Client: My target is an ABM domain-containing protein from Enterobacterales: MSDKPILIIASMIAKPGKGDELYEVLQRCVPPSRLEQGNVHYDLYRSVENSDSFLFHETWKNAAAVDLHEAQPHFLTLLKEAGPLLAEAPLINKI
My starting nanobody, numbered sequentially along the chain, is: DVQLVESGGGLVQPGGSLRLSCAASGRTSSIFAMGWFRQAPGKEREFVVAIFSNGDTIDAVSLEGRFTISRDNAKNTVYLQINSLRPEDTAVYYCASTLNRDSLWPRFENLYDYWGQGTLVTVSS

Modelled complex:
Amino acid sequence: MSDKPILIIASMIAKPGKGDELYEVLQRCVPPSRLEQGNVHYDLYRSVENSDSFLFHETWKNAAAVDLHEAQPHFLTLLKEAGPLLAEAPLINKI
Amino acid sequence: DVQLVESGGGLVQPGGSLRLSCAASGRTSSIFAMGWFRQAPGKEREFVVAIFSNGDTIDAVSLEGRFTISRDNAKNTVYLQINSLRPEDTAVYYCASTLNRDSLWPRFENLYDYWGQGTLVTVSS
């Protein structure tokens, strides 16, 4: 089980009017995440219909790769900077 | 389950410092994160700072680094050091914990399962 690729869909909603600020924070996490050896892809999307709504679409080689990602400085920075801009806790689905 | 007991609250002067303690008991080896929240009179409870089991910390940016969390694993206790106290820091301070490693966003109180009773900090005006 832990050797299977892990697909992650993380939905994030900014506080009203904070969408552009959230984008700046989220996009800074993309390049270093893609450099992680366990990353298959790491893609950020922004809703056309709601500019405060974002989605990360990620695939990692296995569960260990996800654990390493969540321990990275760029992930901790994301938590620190995005947290205050979010309307609610992100909805995270791992497949 | 986990039980949390805060202590160290009291009356302090502006500009002073105070250290709060949160002693954890029960399934303490399963704790993934511990955090401090506060609730001023008439206000919503707000995030102050948290520490993950790996030692990483996250604090509220609006508090300008005046609030520092530390942990003593031998005592199963976390501390909140509060410096440069201001009258607006007057609040009941709560310790909270979660055993769920998916609780990665520590500012959101709904992700914490266990809460202490709170300890009152009053900063004279």
């Amino acid at each position: 089980m832990s050797d299977k690729p892990i697909l992650i869909i993380a939905s994030m909603i900014a506080k009203p009017g904070k969408g552009d600020e959230l984008y700046e924070v989220l996009q800074r996490c993309v390049p270093p995440s893609r450099l992680e050896q366990g990353n298959v892809h790491y893609d950020l999307y922004r809703s056309v219909e709601n500019s405060d709504s974002f989605l990360f679409h990620e695939t990692w080689k296995n569960a260990a790769a996800v654990d390493l990602h969540e321990a990275q400085p760029h992930f901790l920075t994301l938590l620190k900077e995005a947290g205050p801009l979010l309307a609610e806790a992100p909805l995270i689905n791992k497949i | 389950d986990v039980q949390l007991v805060e202590s160290g609250g009291g009356l302090v002067q502006p500009g002073g410092s105070l250290r709060l303690s949160c002693a954890a008991s029960g399934r303490t080896s399963s704790i993934f994160a511990m955090g401090w929240f506060r609730q001023a009179p008439g206000k919503e409870r707000e995030f102050v700072v948290a520490i993950f089991s790996n030692g990483d910390t996250i604090d509220a940016v609006s508090l300008e680094g005046r609030f520092t969390i530390s942990r003593d694993n031998a005592k199963n206790t976390v501390y909140l050091q509060i410096n440069s106290l201001r009258p607006e820091d007057t609040a009941v301070y709560y310790c909270a914990s979660t055993l769920n490693r998916d609780s990665l966003w520590p500012r959101f109180e709904n992700l914490y399962d266990y809460w202490g009773q709170g300890t009152l900090v009053t900063v004279s005006s």

Consultant: All the structures and outcomes here are computed, and none has been checked by experiment.

Client: Should I expect p.Ile58Arg/p.Arg101Gly/p.Asp102Glu to boost binding?

Consultant: No, expect a steep decline, with no reliable binding pose predicted. In the starting binder, Ile58 in CDR2 rests against the target's helical Leu76, Leu79 and Lys80. In CDR3, Arg101 and Asp102 form salt bridges with target Asp67 and Lys94. The variant puts a charge on a greasy patch, removes one bridging side chain and lengthens the other. Any of these could be responsible.

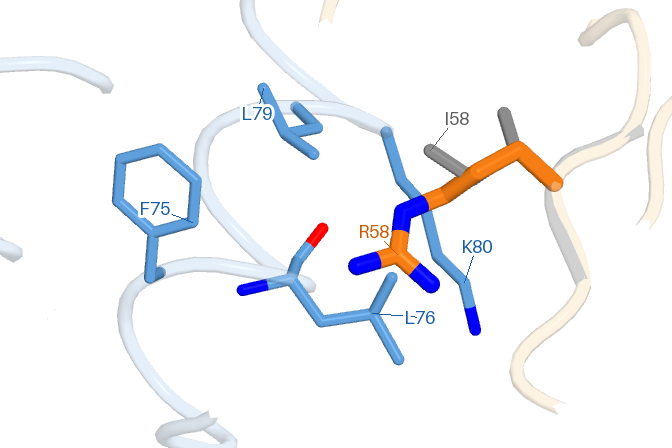
The p.Ile58Arg substitution is overlaid on the earlier pose near target Leu76, Leu79 and Lys80, with the old side chain gray, the new one orange and target residues blue. In every panel, a dashed line is a polar contact in that particular model; the text counts only contacts that most of the models share.

Client: How's binding affected by p.Ile58Val/p.Arg101Ile?

Consultant: Very negatively, in the prediction, and again no dependable pose emerges. Valine offers the target's leucines less surface than Ile58 does, while isoleucine at binder position 101 cannot pair with target Asp67. The two effects can't be separated here.

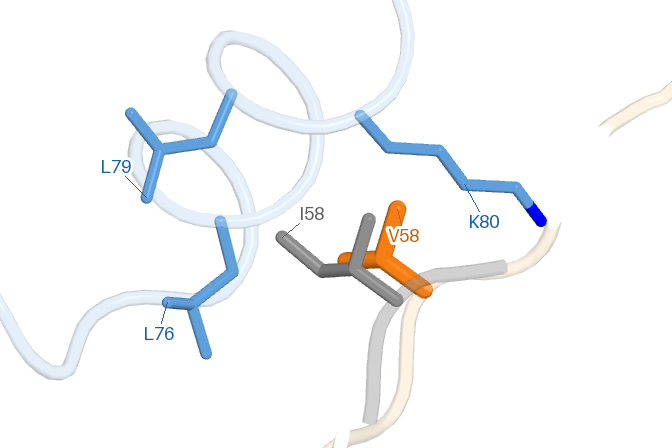
The p.Ile58Val substitution is shown with target Leu76, Leu79 and Lys80.

Client: Assess whether p.Asp102Val/p.Leu104Ile/p.Phe108Leu damages binding to the target.

Consultant: It does; predicted binding suffers badly, and the binder can't be placed with confidence. Valine gives up the charge that pairs with target Lys94. Also in CDR3, Leu104 normally lies against target Glu70 and Phe75, and Phe108 covers the target loop at Leu86, Glu88 and Ala89. Their replacements stay hydrophobic but differ in shape, which may spoil the fit.

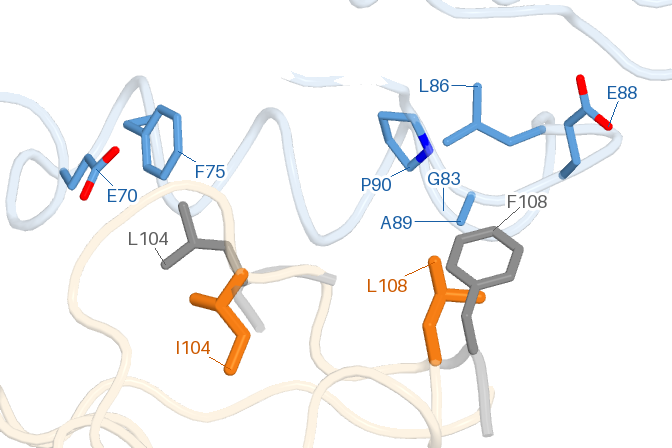
The p.Phe108Leu and p.Leu104Ile substitutions are shown with target residues including Glu70, Phe75, Leu86 and Ala89.

Client: Evaluate how p.Phe108Leu alone compares with the best design so far.

Consultant: It probably underperforms that design, still the starting one, by a wide margin. This substitution is enough to leave the modelled pose uncertain. I infer that the target loop from Leu86 to Ala89 suits a broad, flat ring better than a smaller, branched side chain.

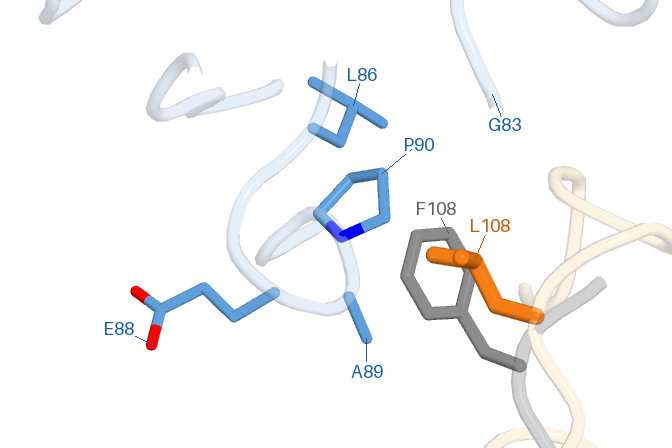
The p.Phe108Leu substitution is shown beside target Leu86, Glu88 and Ala89.

Client: Should I expect p.Phe108Tyr to boost binding?

Consultant: No, expect a large decline, with no trustworthy pose. Tyrosine keeps the ring that meets target Leu86, Glu88 and Ala89, but adds a hydroxyl. That extra bulk and polarity may be awkward to accommodate, so being aromatic is apparently not enough.

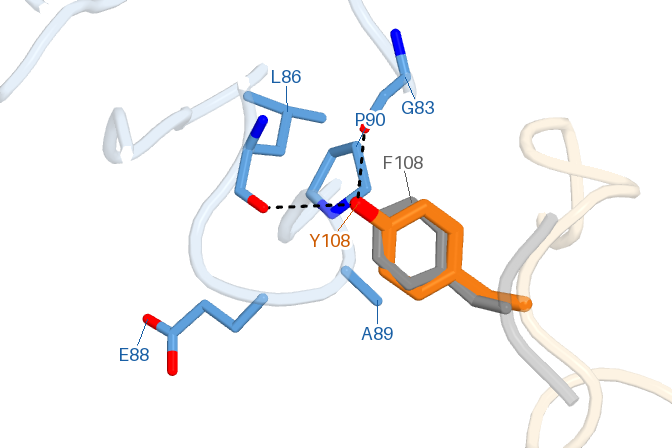
The p.Phe108Tyr substitution is shown beside target Leu86, Glu88 and Ala89.

Client: How's binding affected by p.Trp105Phe?

Consultant: Positively, according to the prediction, so this becomes the best design so far. Trp105 in CDR3 sits among target Met12, Leu79, Ala82, Gly83, Leu86 and Pro90, a largely hydrophobic site where helix, strand and loop meet. Phenylalanine keeps those neighbours and also reaches Leu78. The smaller ring, with no polar NH, may settle in more comfortably.

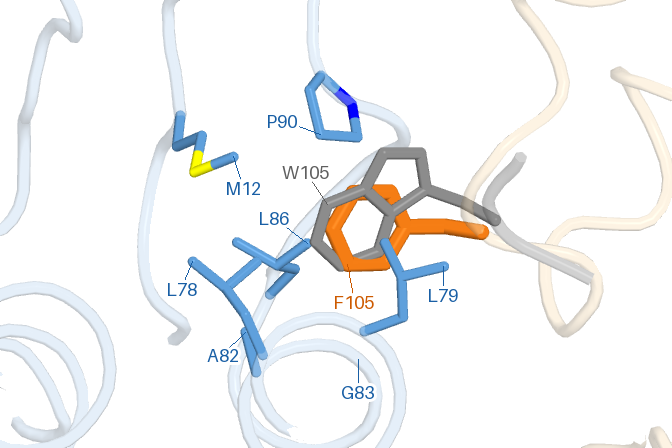
The p.Trp105Phe substitution is shown among target Met12, Leu78, Leu79, Leu86 and Pro90.

Client: With Phe105 carried forward, assess whether p.Asp56Thr damages binding.

Consultant: It does; predicted binding suffers. Threonine at this CDR2 position touches target Leu76 just as aspartate does, but the binder's Ile58 loses its contact with that leucine. The replacement may disturb how the neighbouring residues sit on the helix.

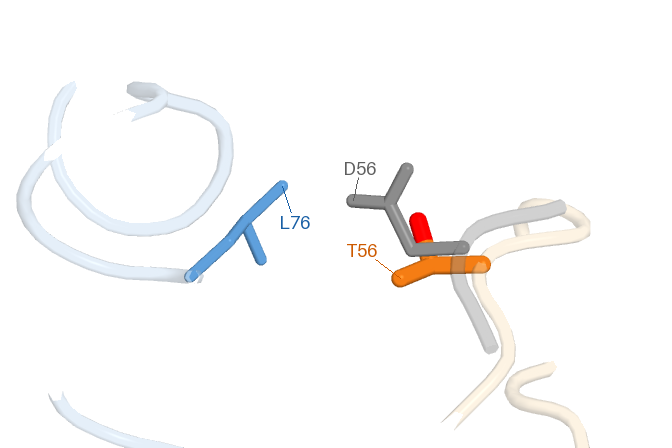
The p.Asp56Thr substitution is shown next to target Leu76.

Client: Evaluate how p.Phe52Val/p.Arg107Tyr compares with the best design so far.

Consultant: It probably falls far short, and no credible pose is predicted. Phe52 in CDR2 leans on target Leu79, which the shorter valine may not reach. Arg107 in CDR3 lies over target Gly83 and Pro84 and hydrogen-bonds to the Gly83 backbone, something a rigid tyrosine may struggle to copy. I can't say which matters more.

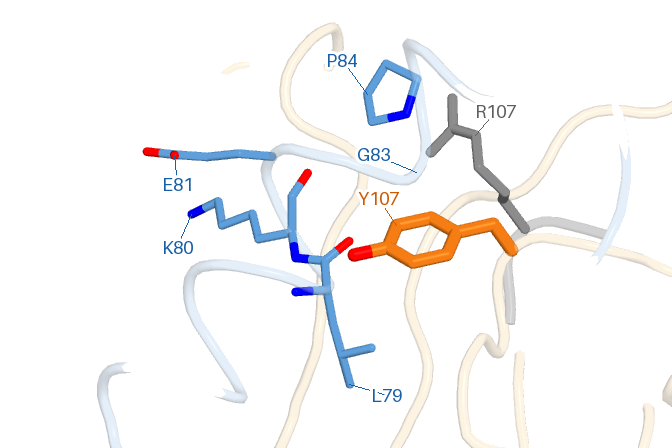
The p.Arg107Tyr substitution is shown near target Leu79, Gly83 and Pro84.

Client: Should I expect p.Asp56Ile/p.Arg107Asn/p.Phe108Tyr to boost binding?

Consultant: No, expect a large decline, although there is a modelled pose to inspect. Ile56 touches target Ala71 as well as Leu76. Asn107 keeps the hydrogen bond to Gly83 but loses Pro84, and Tyr108 bonds to the Gly83 backbone while retaining its loop contacts. The binder's Asp59 and Val61 also pick up target Lys80.

However, binder Phe52 and Ile58 both come off Leu79, and Arg101 loses its salt bridge to Asp67. The new contacts seem a poor exchange for those, though no single substitution can be blamed.

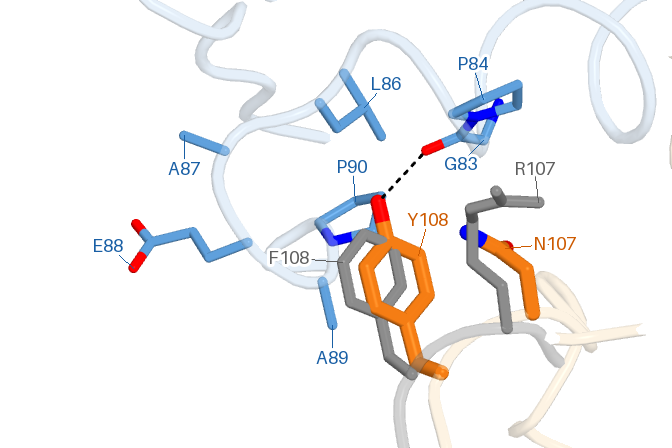
The p.Phe108Tyr and p.Arg107Asn substitutions are shown with target Gly83, Pro84 and the loop from Leu86 to Pro90.

Client: How's binding affected by p.Arg101Lys/p.Phe108Gly?

Consultant: Very negatively, by prediction, with no settled pose. Lysine keeps the positive charge facing target Asp67, though with less reach than arginine. Glycine strips away the ring covering target Leu86, Glu88 and Ala89. The other substitutions at 108 make glycine a plausible cause, but lysine isn't cleared.

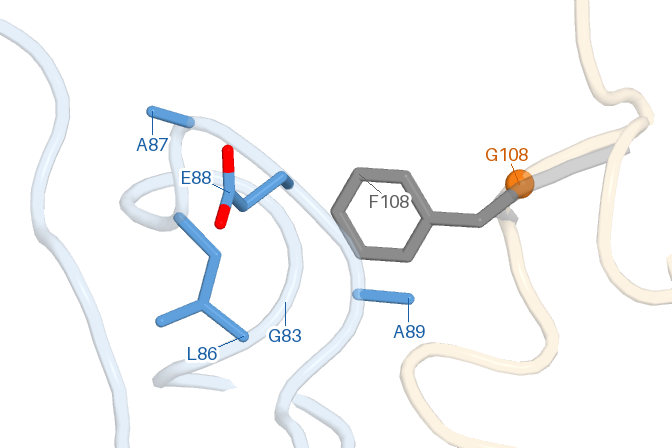
The p.Phe108Gly substitution is overlaid on the earlier pose beside target Leu86, Glu88 and Ala89.

Client: Assess whether p.Leu104Val damages binding to the target.

Consultant: It does; predicted binding suffers severely, and the pose becomes unreliable. In the best design so far, the binder's Leu104 rests on target Phe75. Valine is shorter and branches closer to the backbone, so it probably can't fill the same space against that ring.

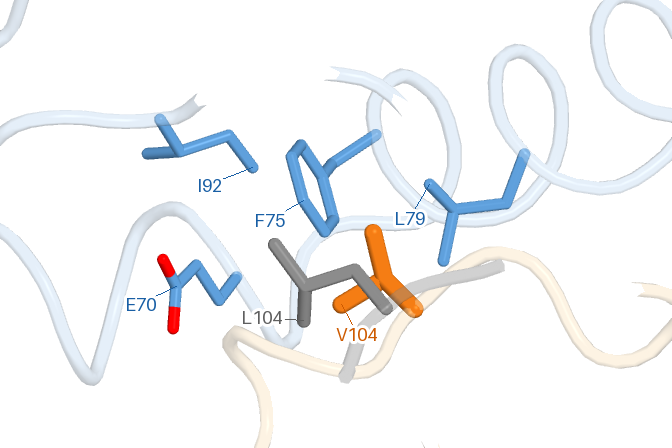
The p.Leu104Val substitution is shown with target Glu70, Phe75, Leu79 and Ile92.

Client: Evaluate how p.Asp102Asn compares with the best design so far.

Consultant: It probably underperforms. The salt bridge to target Lys94 becomes a hydrogen bond, while Asn102 packs against Lys94 and Ile92 on the target's strand. Binder Leu104 reaches Ile92 too. In this setting, the added packing apparently doesn't make up for the lost charge pairing.

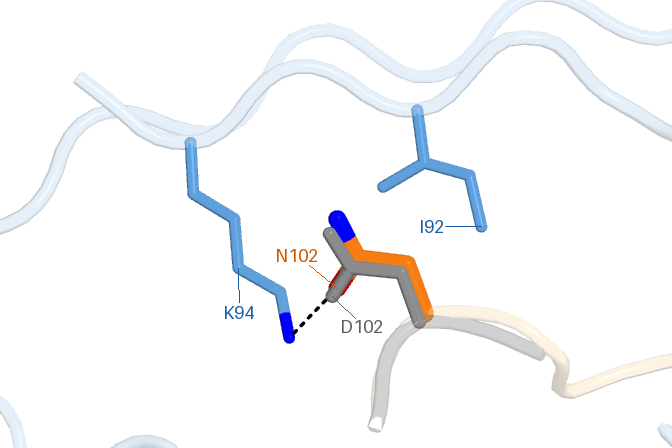
The p.Asp102Asn substitution is shown with target Ile92 and Lys94.

Client: Should I expect p.Arg107Gln to boost binding?

Consultant: No, expect essentially no change, so I wouldn't carry it forward. Glutamine gives up arginine's contacts with target Gly83 and Pro84 and hydrogen-bonds to the backbone of Leu79 instead. One hold on the helix seems to stand in for the other.

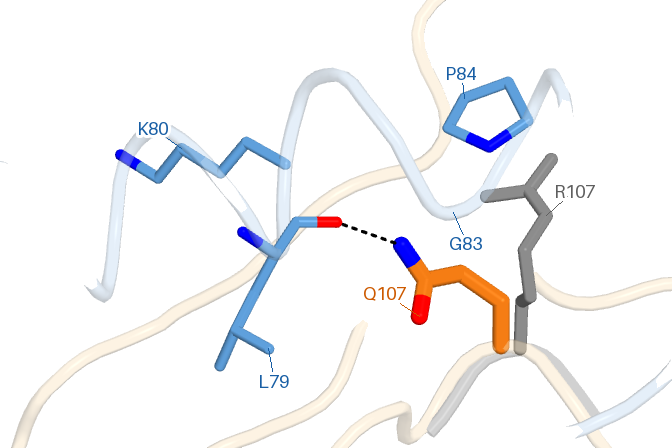
The p.Arg107Gln substitution is shown with target Leu79, Lys80, Gly83 and Pro84.

Client: How's binding affected by p.Ile58Thr?

Consultant: Very negatively; the prediction offers no convincing pose. Threonine is branched like isoleucine, but smaller and polar. It is probably a poor partner for the nonpolar surface formed by target Leu76, Leu79 and the carbon chain of Lys80.

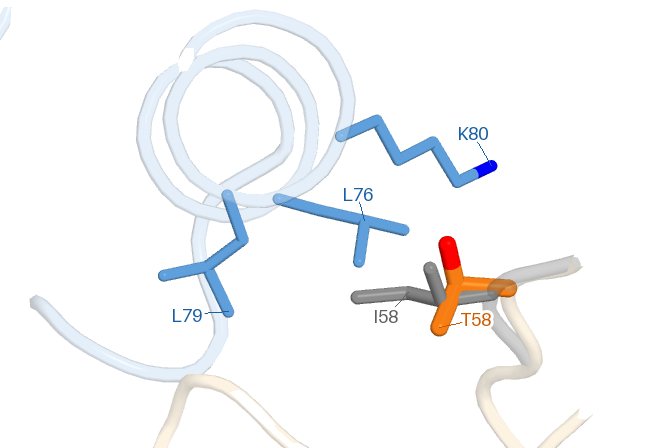
The p.Ile58Thr substitution is overlaid on the earlier pose near target Leu76, Leu79 and Lys80.

Client: Assess whether p.Arg101Lys/p.Leu104Trp/p.Phe105Tyr damages binding to the target.

Consultant: It does; predicted binding suffers heavily, and the binder's placement is uncertain. Lysine may weaken the pairing with target Asp67, tryptophan may crowd Phe75, and tyrosine brings a hydroxyl into the greasy site around Met12 and Leu78. Each is a possible cause, and none is isolated.

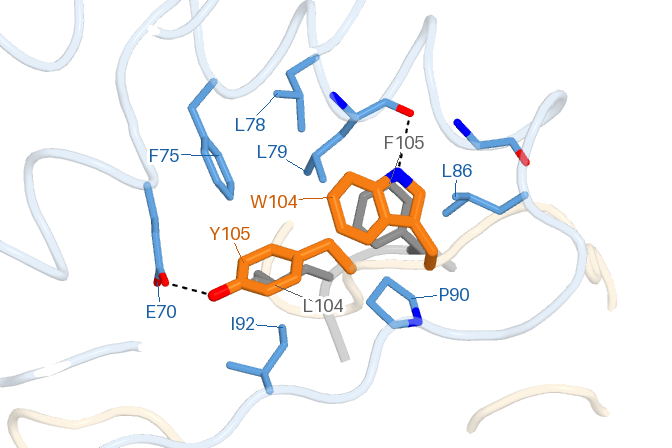
The p.Phe105Tyr and p.Leu104Trp substitutions are shown with target residues including Phe75, Leu78, Leu79 and Leu86.

Client: Evaluate how p.Thr57Ile/p.Asp102Asn compares with the best design so far.

Consultant: It probably outperforms it, and both substitutions join Phe105 in the new best design so far. As before, Asn102 trades the salt bridge for a hydrogen bond to target Lys94 and packs against that residue and Ile92, which binder Leu104 also reaches.

Because p.Asp102Asn alone lowers predicted binding, Ile57 makes the difference in this pairing. The contacts don't explain why, since threonine and isoleucine at this CDR2 position both only graze target Leu76 and Lys80.

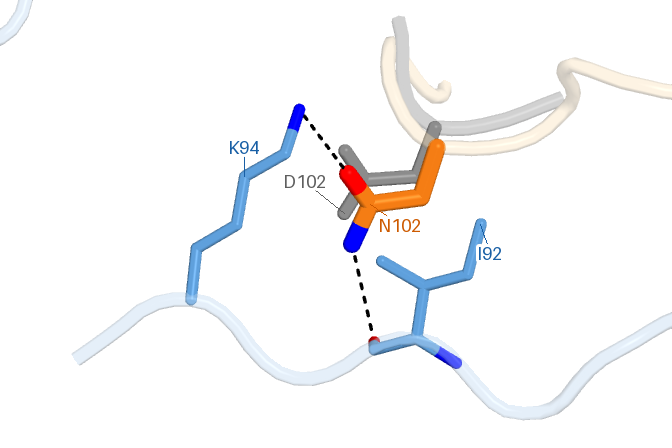
The p.Asp102Asn substitution is shown beside target Ile92 and Lys94.

Client: On that design, should I expect p.Ile58Val to boost binding?

Consultant: No, expect a sharp decline. Valine still touches target Lys80 but loses Leu76 and Leu79, and the binder's Arg107 loses its hydrogen bond to the Gly83 backbone. With these neighbours, trimming the side chain seems to loosen the grip along the helix.

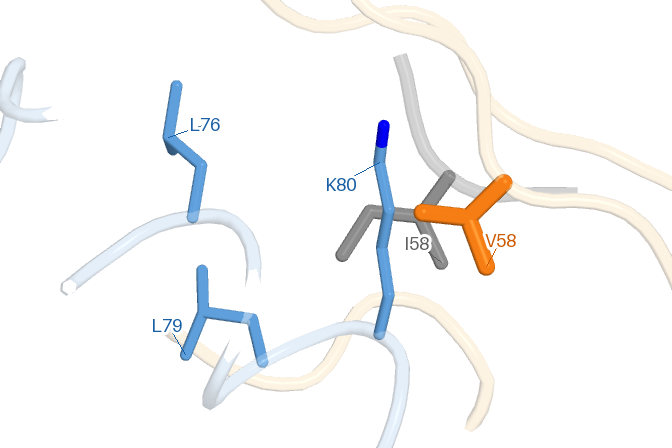
The p.Ile58Val substitution is shown facing target Leu76, Leu79 and Lys80.

Client: How's binding affected by p.Asp56Gly/p.Ile58Val/p.Arg107Gln?

Consultant: Positively, in the prediction, so all three are kept. Gly56 only brushes target Leu76, and Val58 touches Leu79 and Lys80, while binder Phe52 takes up Leu76. The binder's Asn54 gains a hydrogen bond to the Glu70 backbone, and its Asp59 a salt bridge with Lys80. Gln107 bonds to the Leu79 backbone and keeps touching Gly83, though not Pro84. It also removes a positive charge that lies near target Lys15 in the preceding design. Binder Phe105 loses Ala82 and Gly83.

Valine alone is predicted to be very costly, so its effect depends on its company. Glycine may let CDR2 resettle, and glutamine may ease repulsion, but neither can be credited separately.

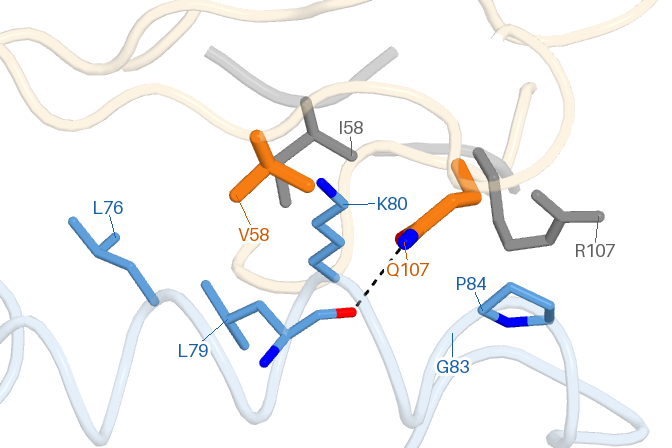
The p.Arg107Gln and p.Ile58Val substitutions are shown with target Leu76, Leu79, Lys80, Gly83 and Pro84.

Client: Which design is best overall?

Consultant: That last one, p.Asp56Gly/p.Thr57Ile/p.Ile58Val/p.Asp102Asn/p.Trp105Phe/p.Arg107Gln. It is predicted to bind far better than the starting nanobody, with a confidently modelled interface.

Its sequence is: DVQLVESGGGLVQPGGSLRLSCAASGRTSSIFAMGWFRQAPGKEREFVVAIFSNGGIVDAVSLEGRFTISRDNAKNTVYLQINSLRPEDTAVYYCASTLNRNSLFPQFENLYDYWGQGTLVTVSS

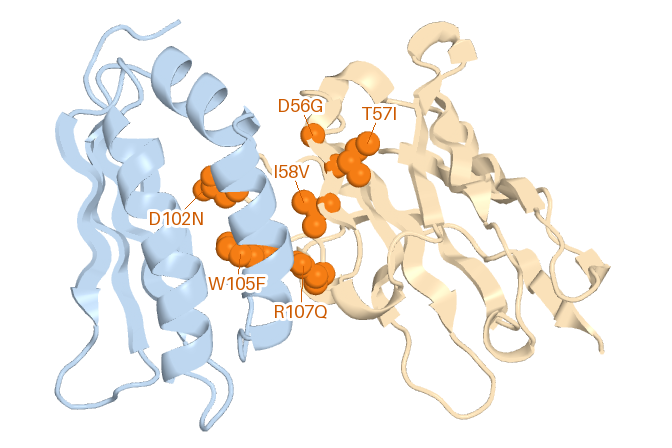
The final complex is shown with the target pale blue, the binder pale orange and the side chains that differ from the start as orange spheres.

Client: What does this target want from a binder?

Consultant: The predictions favor closely fitted hydrophobic side chains in CDR3: leucine at 104 against target Phe75, phenylalanine at 105 among Met12, Leu78, Leu79, Leu86 and Pro90, and phenylalanine at 108 on the loop from Leu86 to Ala89. In CDR2, they favor nonpolar cover for target Leu76, Leu79 and Lys80, supplied by Phe52 and position 58. Valine serves there in the company of Gly56 and Gln107; otherwise isoleucine is safer.

Around that core, they favor polar partners: binder Arg101 for target Asp67, Asp59 for Lys80, and Asn54 and Gln107 for the helical backbone. Target Lys94 takes Asp102, or Asn102 when Ile57 is present.

They argue against valine at 104, leucine or tyrosine at 108, and threonine at 56 or 58. Every variant replacing Arg101 also fares badly, though always alongside other substitutions. Avoid dismissing a substitution on its solo result, since some that lower predicted binding alone belong to the best design.